# Tuning a nanobody against a bacterial DUF1285 protein

A phenylalanine on one of the target's helices offers a binder a broad, nonpolar ring, within a site that also takes in strands, loops and charged side chains. The target is a bacterial DUF1285 domain-containing protein, and the binder is a nanobody.

Target sequence: MESELKEMIIPKEDALFWLDKNGVWHGENGKFEHPKIIRHFNASIKKDDMGYHLCQPREGFLEKVYFTYEDTALFVIDIIEEKDAQLTLLLSTREPLILEPGQLYTCNDNLYVQTPEHCIKFSQRALVKISAFLEDDGENLCLDLGGVLHEIPEKDVCNSGQ

Starting nanobody: QVQLVESGGGLVQAGGSLRLSCAASGFTLSDYWAHWYRQAPGKEREWVAAILRSGSTTHYADSVKGRFTISRDNAKNTVYLQMNSLKPEDTAVYYCNVEKRFGFVPIEGYWGQGTQVTVSA

This is the structural model for those sequences.
């Protein structure tokens, strides 16, 4: 059985925080700077049919606070090279995601992963790390995994705008 | 100096109505999200209703939905709970709780001392 907690929905118009195109949280009083709060916000990100929200249990109810984001709600923040020429992406939620090369694309000079559920933007740090596996063959950008090249298409329209 | 005071409780027969008030002094309630909770003797405190700062969004526990209405009057610095079709199981001390947030995180809050509601069969 699913949880019996009542859901309290706070629409994005009433959320007093938002996520910018670089994965930085902002509130009424400016940019968030406290690492523990930032980790808590990122770890609380969930998605349902109404979109991305922060989710936390409260006394007697489950709070869902929907928020505005400029590009994507999720970011790749680190890359872990596995022994068998695989890459594991660490997301801003701290969840791992095994990279499937066919899910990569570029748009407006940014790198994204498109899964069935999410569009995920590479942070600047993660982009620097994955650059060690990128090749430009003069025609296409490619991901080199264990000597096998995977083309990374460029899209004119990014999936991330909201 | 800072106070949050509930009023309007009392004894009422089943099927009756009561209106609770929660008045703030020493601070501006319009900056705060407000809740009503209740606690019956020997039981855990139970969330009843919530209202956001603007008053446009309200939420209710299933046990009171359709019978209770939370509202606010920011000009009077007061939150209300209109309780209709009261049942003996609504007997409890009702508490007002307000909180201010930094984004998702509660940073400041106050509780009232409660008001007794007793519903006789």
């Amino acid at each position: 059985m699913e949880s019996e907690l009542k859901e309290m929905i706070i629409p994005k118009e009433d959320a007093l925080f938002w996520l910018d195109k670089n994965g930085v949280w902002h509130g009424e009083n400016g940019k968030f700077e406290h690492p523990k709060i930032i980790r808590h916000f990122n770890a609380s990100i969930k998605k349902d049919d109404m979109g991305y929200h922060l989710c936390q249990p409260r006394e007697g109810f489950l709070e869902k606070v929907y928020f505005t984001y400029e590009d994507t709600a999720l970011f790749v923040i680190d890359i872990i090279e596995e022994k068998d020429a695989q890459l594991t992406l660490l997301l801003s939620t701290r969840e791992p995601l095994i990279l499937e090369p066919g899910q990569l694309y570029t748009c407006n000079d940014n790198l994204y992963v498109q899964t069935p559920e999410h569009c995920i933007k590479f942070s600047q740090r993660a982009l620097v790390k994955i650059s060690a596996f990128l090749e430009d063959d003069g025609e296409n950008l490619c991901l080199d995994l264990g000597g096998v090249l995977h083309e990374i298409p460029e899209k004119d329209v990014c999936n991330s705008g909201q | 100096q800072v106070q949050l005071v509930e009023s309007g409780g009392g004894l009422v027969q089943a099927g009756g109505s009561l209106r609770l008030s929660c008045a703030a002094s020493g601070f501006t309630l319009s900056d705060y999200w407000a809740h009503w909770y209740r606690q019956a003797p020997g039981k855990e405190r139970e969330w009843v209703a919530a209202i956001l700062r603007s008053g446009s969004t309200t939420h209710y526990a299933d046990s009171v939905k359709g019978r209770f209405t939370i509202s606010r009057d920011n000009a009077k610095n007061t939150v209300y709970l209109q309780m209709n079709s009261l049942k003996p199981e609504d007997t409890a001390v009702y508490y007002c709780n307000v909180e201010k947030r930094f984004g998702f995180v509660p940073i400041e809050g106050y509780w009232g001392q409660g008001t007794q509601v007793t519903v006789s069969a």

Structures and outcomes alike are computed rather than measured, with each effect reflecting how a predicted interface is rated. Numbering runs sequentially along each chain and follows no antibody scheme.

At the start, the binder's CDR2 lies against target Met8, Ile9, Ile10 and Asp14, while CDR3 reaches that helical phenylalanine, Phe41, and the neighbouring strands. Each step mutates the baseline, meaning the best design so far, and is compared with it.

## Step 1: F104L

F104L, in CDR3, is predicted to impair binding. Binder Phe104 nestles among target residues including Phe17, Phe41, Leu54 and Val65, and its backbone hydrogen-bonds to Gln56. The smaller leucine may fill this pocket less well, though the mutant cannot be placed reliably enough to tell. Phe104 stays.

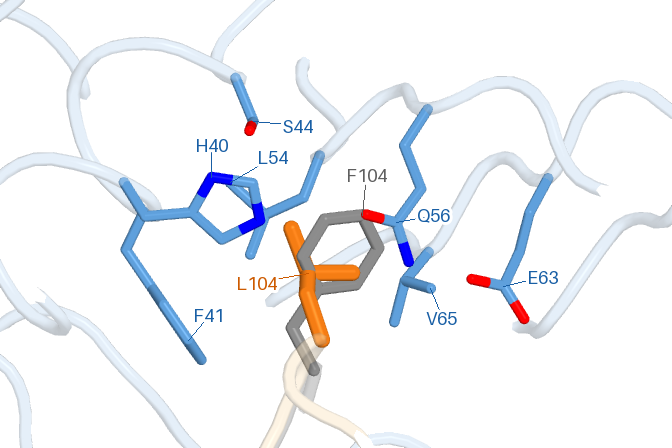
F104L, with the old side chain gray, the new one orange, and target residues including Phe41, Leu54 and Val65 blue. Here and below, any dashes link polar atoms that lie close in one sampled model; a bond that most other predictions lack is treated as absent in the text.

## Step 2: T58I+F102N

T58I+F102N scores above the baseline and replaces it. Binder position 58, in CDR2, makes no lasting target contact before or after. In CDR3, Phe102 rests against target Phe32, whereas Asn102 only grazes Phe32, Ile37 and Phe41. Binder Phe104 also gains contact with target His40. A smaller residue may let the loop settle differently, but neither mutation can be credited alone.

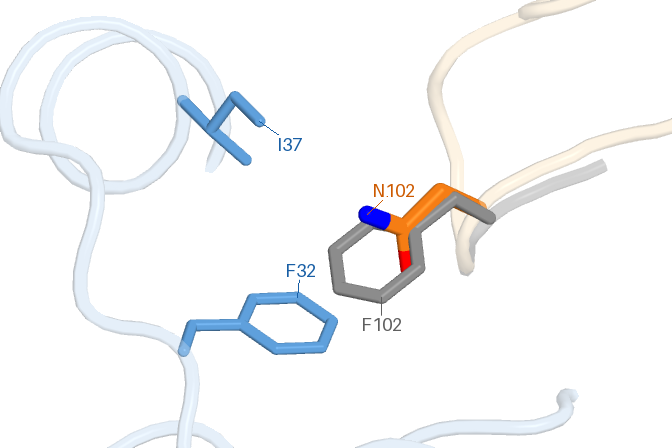
F102N beside target Phe32 and Ile37.

## Step 3: L52I+G103K

Computed binding goes down sharply with L52I+G103K, and both are dropped. In the baseline, CDR2's Leu52 lies against target Ile10 and Asp14, and CDR3's Gly103 brushes target Phe17 and Phe41. The mutant has no dependable modelled arrangement, so contacts cannot explain the loss. Either isoleucine's branching or lysine's bulk and charge could be responsible.

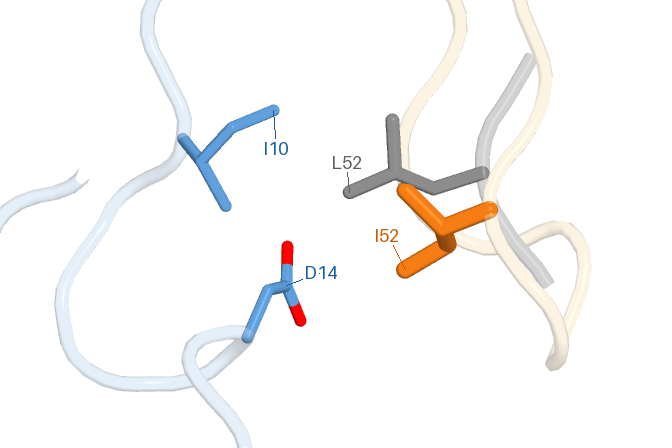
L52I beside target Ile10 and Asp14.

## Step 4: S56R

With S56R in CDR2, the design is expected to be a stronger binder. Serine's hydrogen bond to target Asp14 becomes a salt bridge from arginine. A long, positive side chain plausibly suits this acidic spot, and Arg56 joins the baseline.

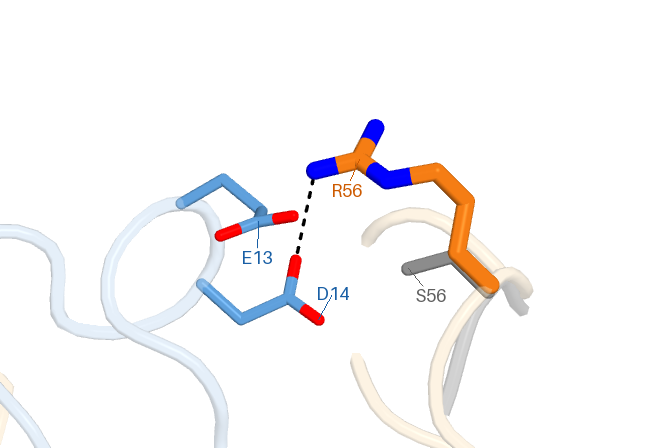
S56R near target Glu13 and Asp14.

## Step 5: R101P

R101P, in CDR3, scores far below the baseline. Binder Arg101 forms a salt bridge with target Glu63, despite lying near the target's positive Arg58. Proline gives up both the attraction and the repulsion and contacts target Leu16 instead. The lost bridge probably outweighs any relief, and proline may also constrain the loop. Arg101 is retained.

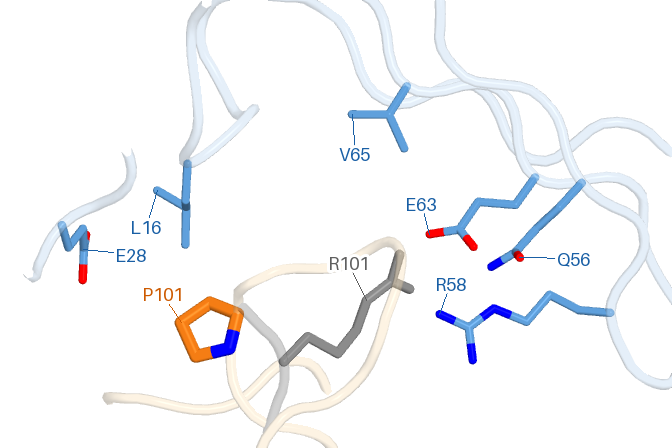
R101P with target Leu16, Arg58 and Glu63.

## Step 6: S54D

S54D, in CDR2, is predicted to impair binding severely and is discarded. Serine hydrogen-bonds to target Asp14, whereas aspartate puts a second negative charge beside it. Binder Arg56 also loses its salt bridge to Asp14, suggesting that repulsion disturbs more than the mutated position.

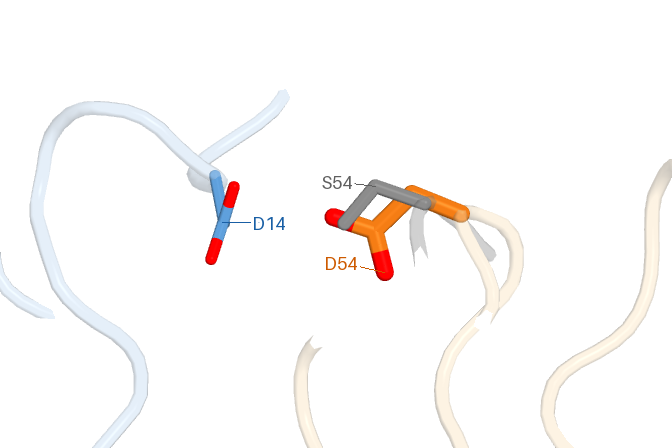
S54D next to target Asp14.

## Step 7: P106V

Computed binding goes up with P106V in CDR3, and Val106 is carried forward. Proline and valine both merely skim target Arg58, so the contacts do not explain the gain. One possibility is that removing proline's ring lets the loop adopt a more suitable shape.

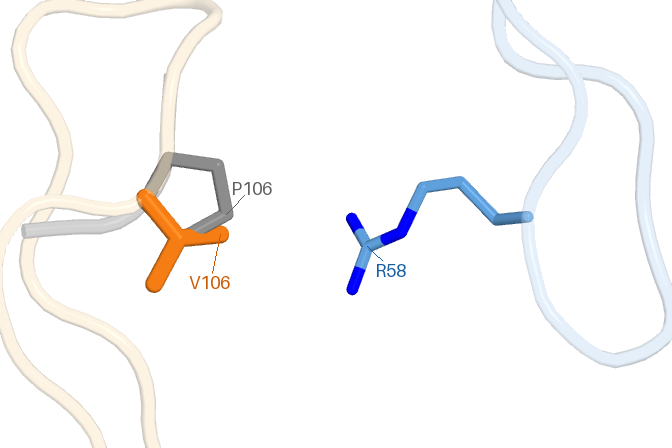
P106V near target Arg58.

## Step 8: F104S

F104S is expected to make a much weaker binder. The baseline's phenylalanine contacts target His40, Phe41, Ser44, Leu54, Cys55, Gln56 and Val65. Serine keeps the backbone hydrogen bond to Gln56 but packs only against Leu54. That bond apparently cannot compensate for a largely vacated pocket, and Phe104 remains.

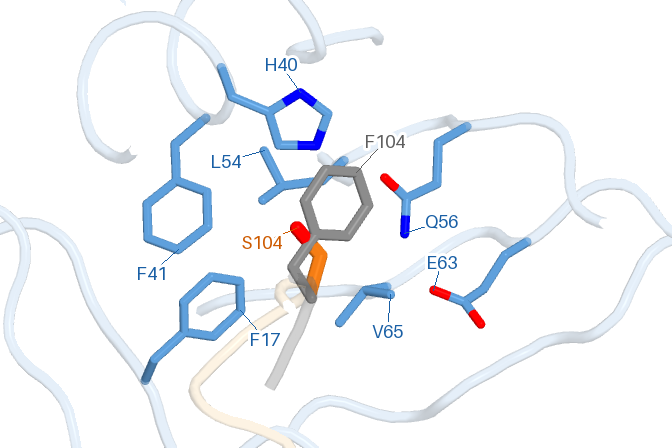
F104S among target His40, Phe41, Leu54 and Gln56.

## Step 9: W33N+N102F

The pair W33N+N102F scores far below the baseline and is set aside. In CDR1, Trp33 leans on target Ile10, while asparagine finds no steady partner. In CDR3, Asn102 by now sits against target Phe32 and Phe41, and the restored phenylalanine meets Phe32 and Ile37. Losing tryptophan's broad surface could be costly, but the two effects cannot be separated.

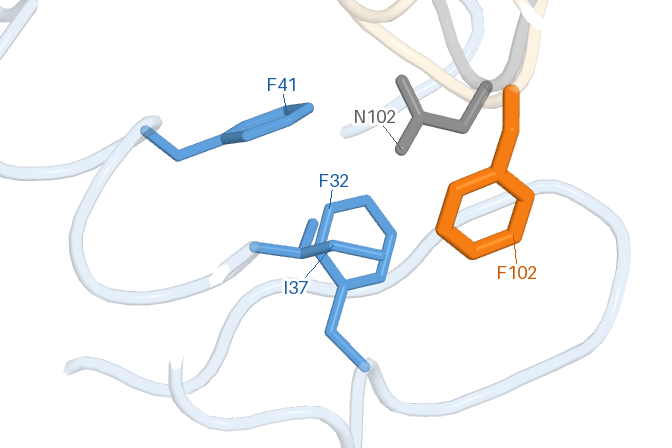
N102F with target Phe32, Ile37 and Phe41.

## Step 10: R101L

With R101L, computed binding falls steeply, so the baseline stands. Leucine only brushes target Leu16 and Glu63 and cannot form arginine's salt bridge. Binder Asn102 also loses its packing against target Phe32 and Phe41. Since leucine lacks proline's backbone constraint, the missing charge pair is a likelier common cause of the two losses at this position.

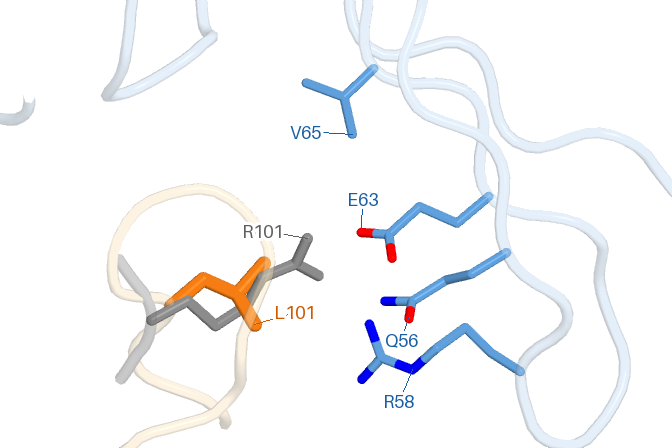
R101L near target Gln56, Arg58 and Glu63.

## Step 11: G103S

G103S is predicted to impair binding greatly. Glycine lightly touches target Leu16, Phe17 and Val65, while serine presses against Phe17. The framework gains contacts, but CDR2 loses those from Leu52 and Ser54 to target Asp14, and from Arg53 to target Leu16. Even a small side chain here may shift how the whole nanobody sits. Gly103 is kept.

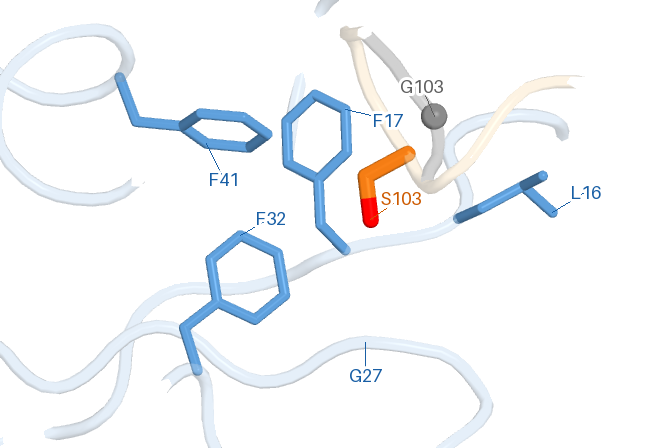
G103S among target Leu16, Phe17, Phe32 and Phe41.

## Step 12: F104Q

The F104Q design scores far below the baseline and is not adopted. Glutamine adds hydrogen bonds to target His40 and Ser44 and preserves some of the ring's packing, but no longer packs against Cys55 or Val65. The new polar bonds probably do not repay the cost of burying an amide in place of an aromatic ring.

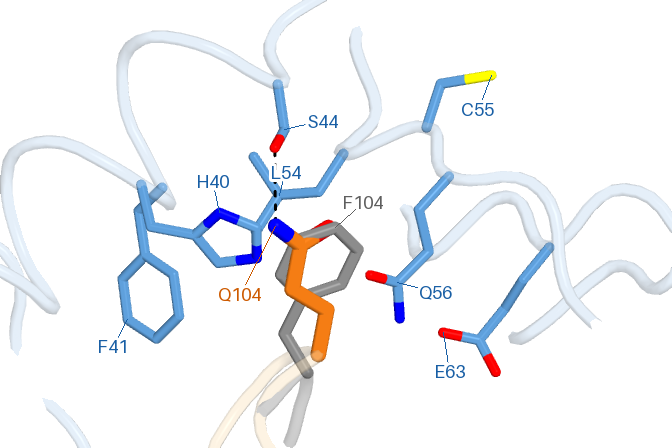
F104Q with target His40, Phe41, Ser44 and Leu54.

## Step 13: S54G

S54G leaves computed binding essentially unchanged, and the baseline keeps serine. Glycine gives up the hydrogen bond to target Asp14 and makes no steady replacement. The bond therefore seems dispensable, which suggests that S54D suffers mainly from its added charge.

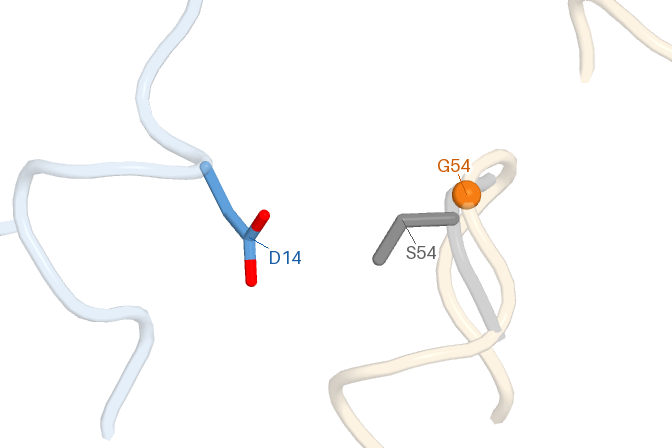
S54G beside target Asp14.

## Step 14: R101L+V105I

A much weaker binder is expected from R101L+V105I, and neither mutation is kept. The salt bridge to target Glu63 disappears again, as does binder Asn102's packing. In CDR3, Ile105 meets target Ile37 and His40, where valine meets Phe41. R101L alone already causes a large drop, so this step says little about V105I.

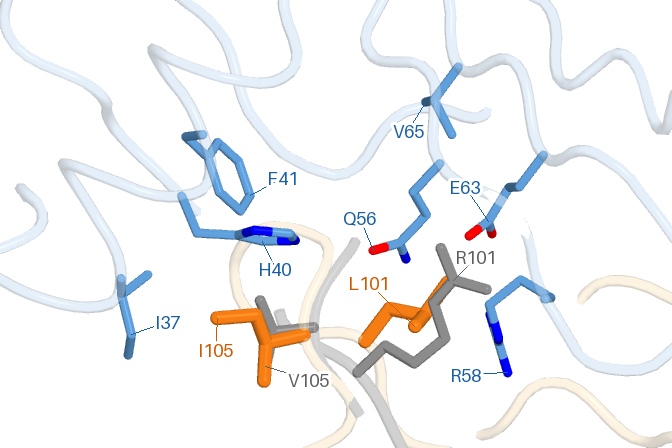
R101L+V105I with target Ile37, His40, Phe41, Arg58 and Glu63.

## Step 15: F104W

F104W sends computed binding far down, leaving the baseline in place. Tryptophan retains phenylalanine's packing partners, adds target Phe17 and hydrogen-bonds to target Glu63. However, the backbone bond to target Gln56 is lost, along with contacts from binder Arg53 to target Leu16 and binder Asn102 to target Phe41. The larger ring may fit only by displacing the loop.

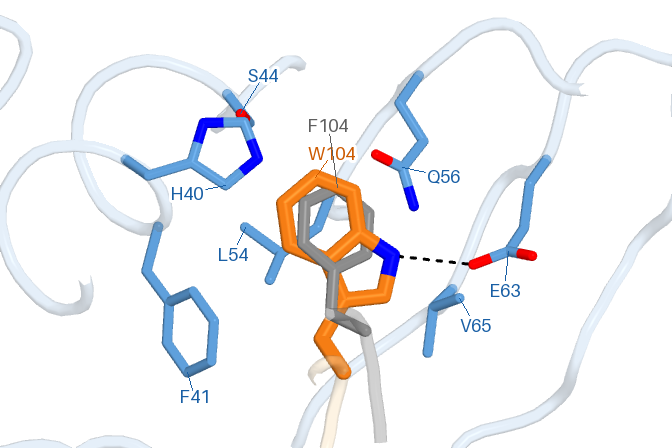
F104W among target His40, Phe41, Gln56 and Glu63.

## The design with T58I+F102N+S56R+P106V

The best design carries T58I+F102N+S56R+P106V. It scores far above the starting nanobody, and its interface is predicted with confidence.

Final nanobody: QVQLVESGGGLVQAGGSLRLSCAASGFTLSDYWAHWYRQAPGKEREWVAAILRSGRTIHYADSVKGRFTISRDNAKNTVYLQMNSLKPEDTAVYYCNVEKRNGFVVIEGYWGQGTQVTVSA

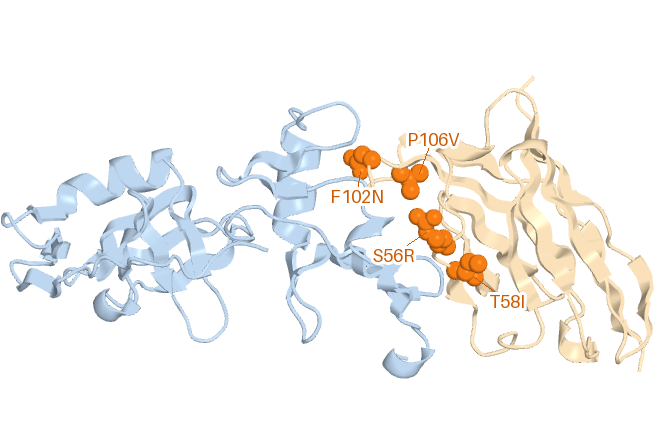
The final complex, with the target pale blue, the binder pale orange and the side chains that differ from the start as orange spheres.

## What this target wants from a binder

The predictions favor phenylalanine at binder position 104, filling the pocket around target Phe41, Leu54 and Val65 while its backbone bonds to Gln56. Nearby in CDR3, they favor glycine at 103 and arginine at 101, paired with target Glu63. Valine is preferred to proline at 106, and Asn102 is favored together with Ile58.

Around target Asp14, the predictions favor neutral or positive binder residues: serine or glycine at 54, and arginine at 56, although its salt bridge is not among the final model's contacts. Binder Trp33, Trp47 and Leu52 cover a nonpolar patch made of target Met8, Ile10 and Phe61. Binder Arg45, Arg53, Asp62 and Glu99 pair with target Glu59, Glu28, Lys6 and Arg58, respectively. None of these supporting residues is tested by a single mutation.

The changes to avoid, as predicted, are smaller, polar or bulkier replacements for Phe104, loss of the charge at 101, a side chain at 103, and a negative charge facing target Asp14.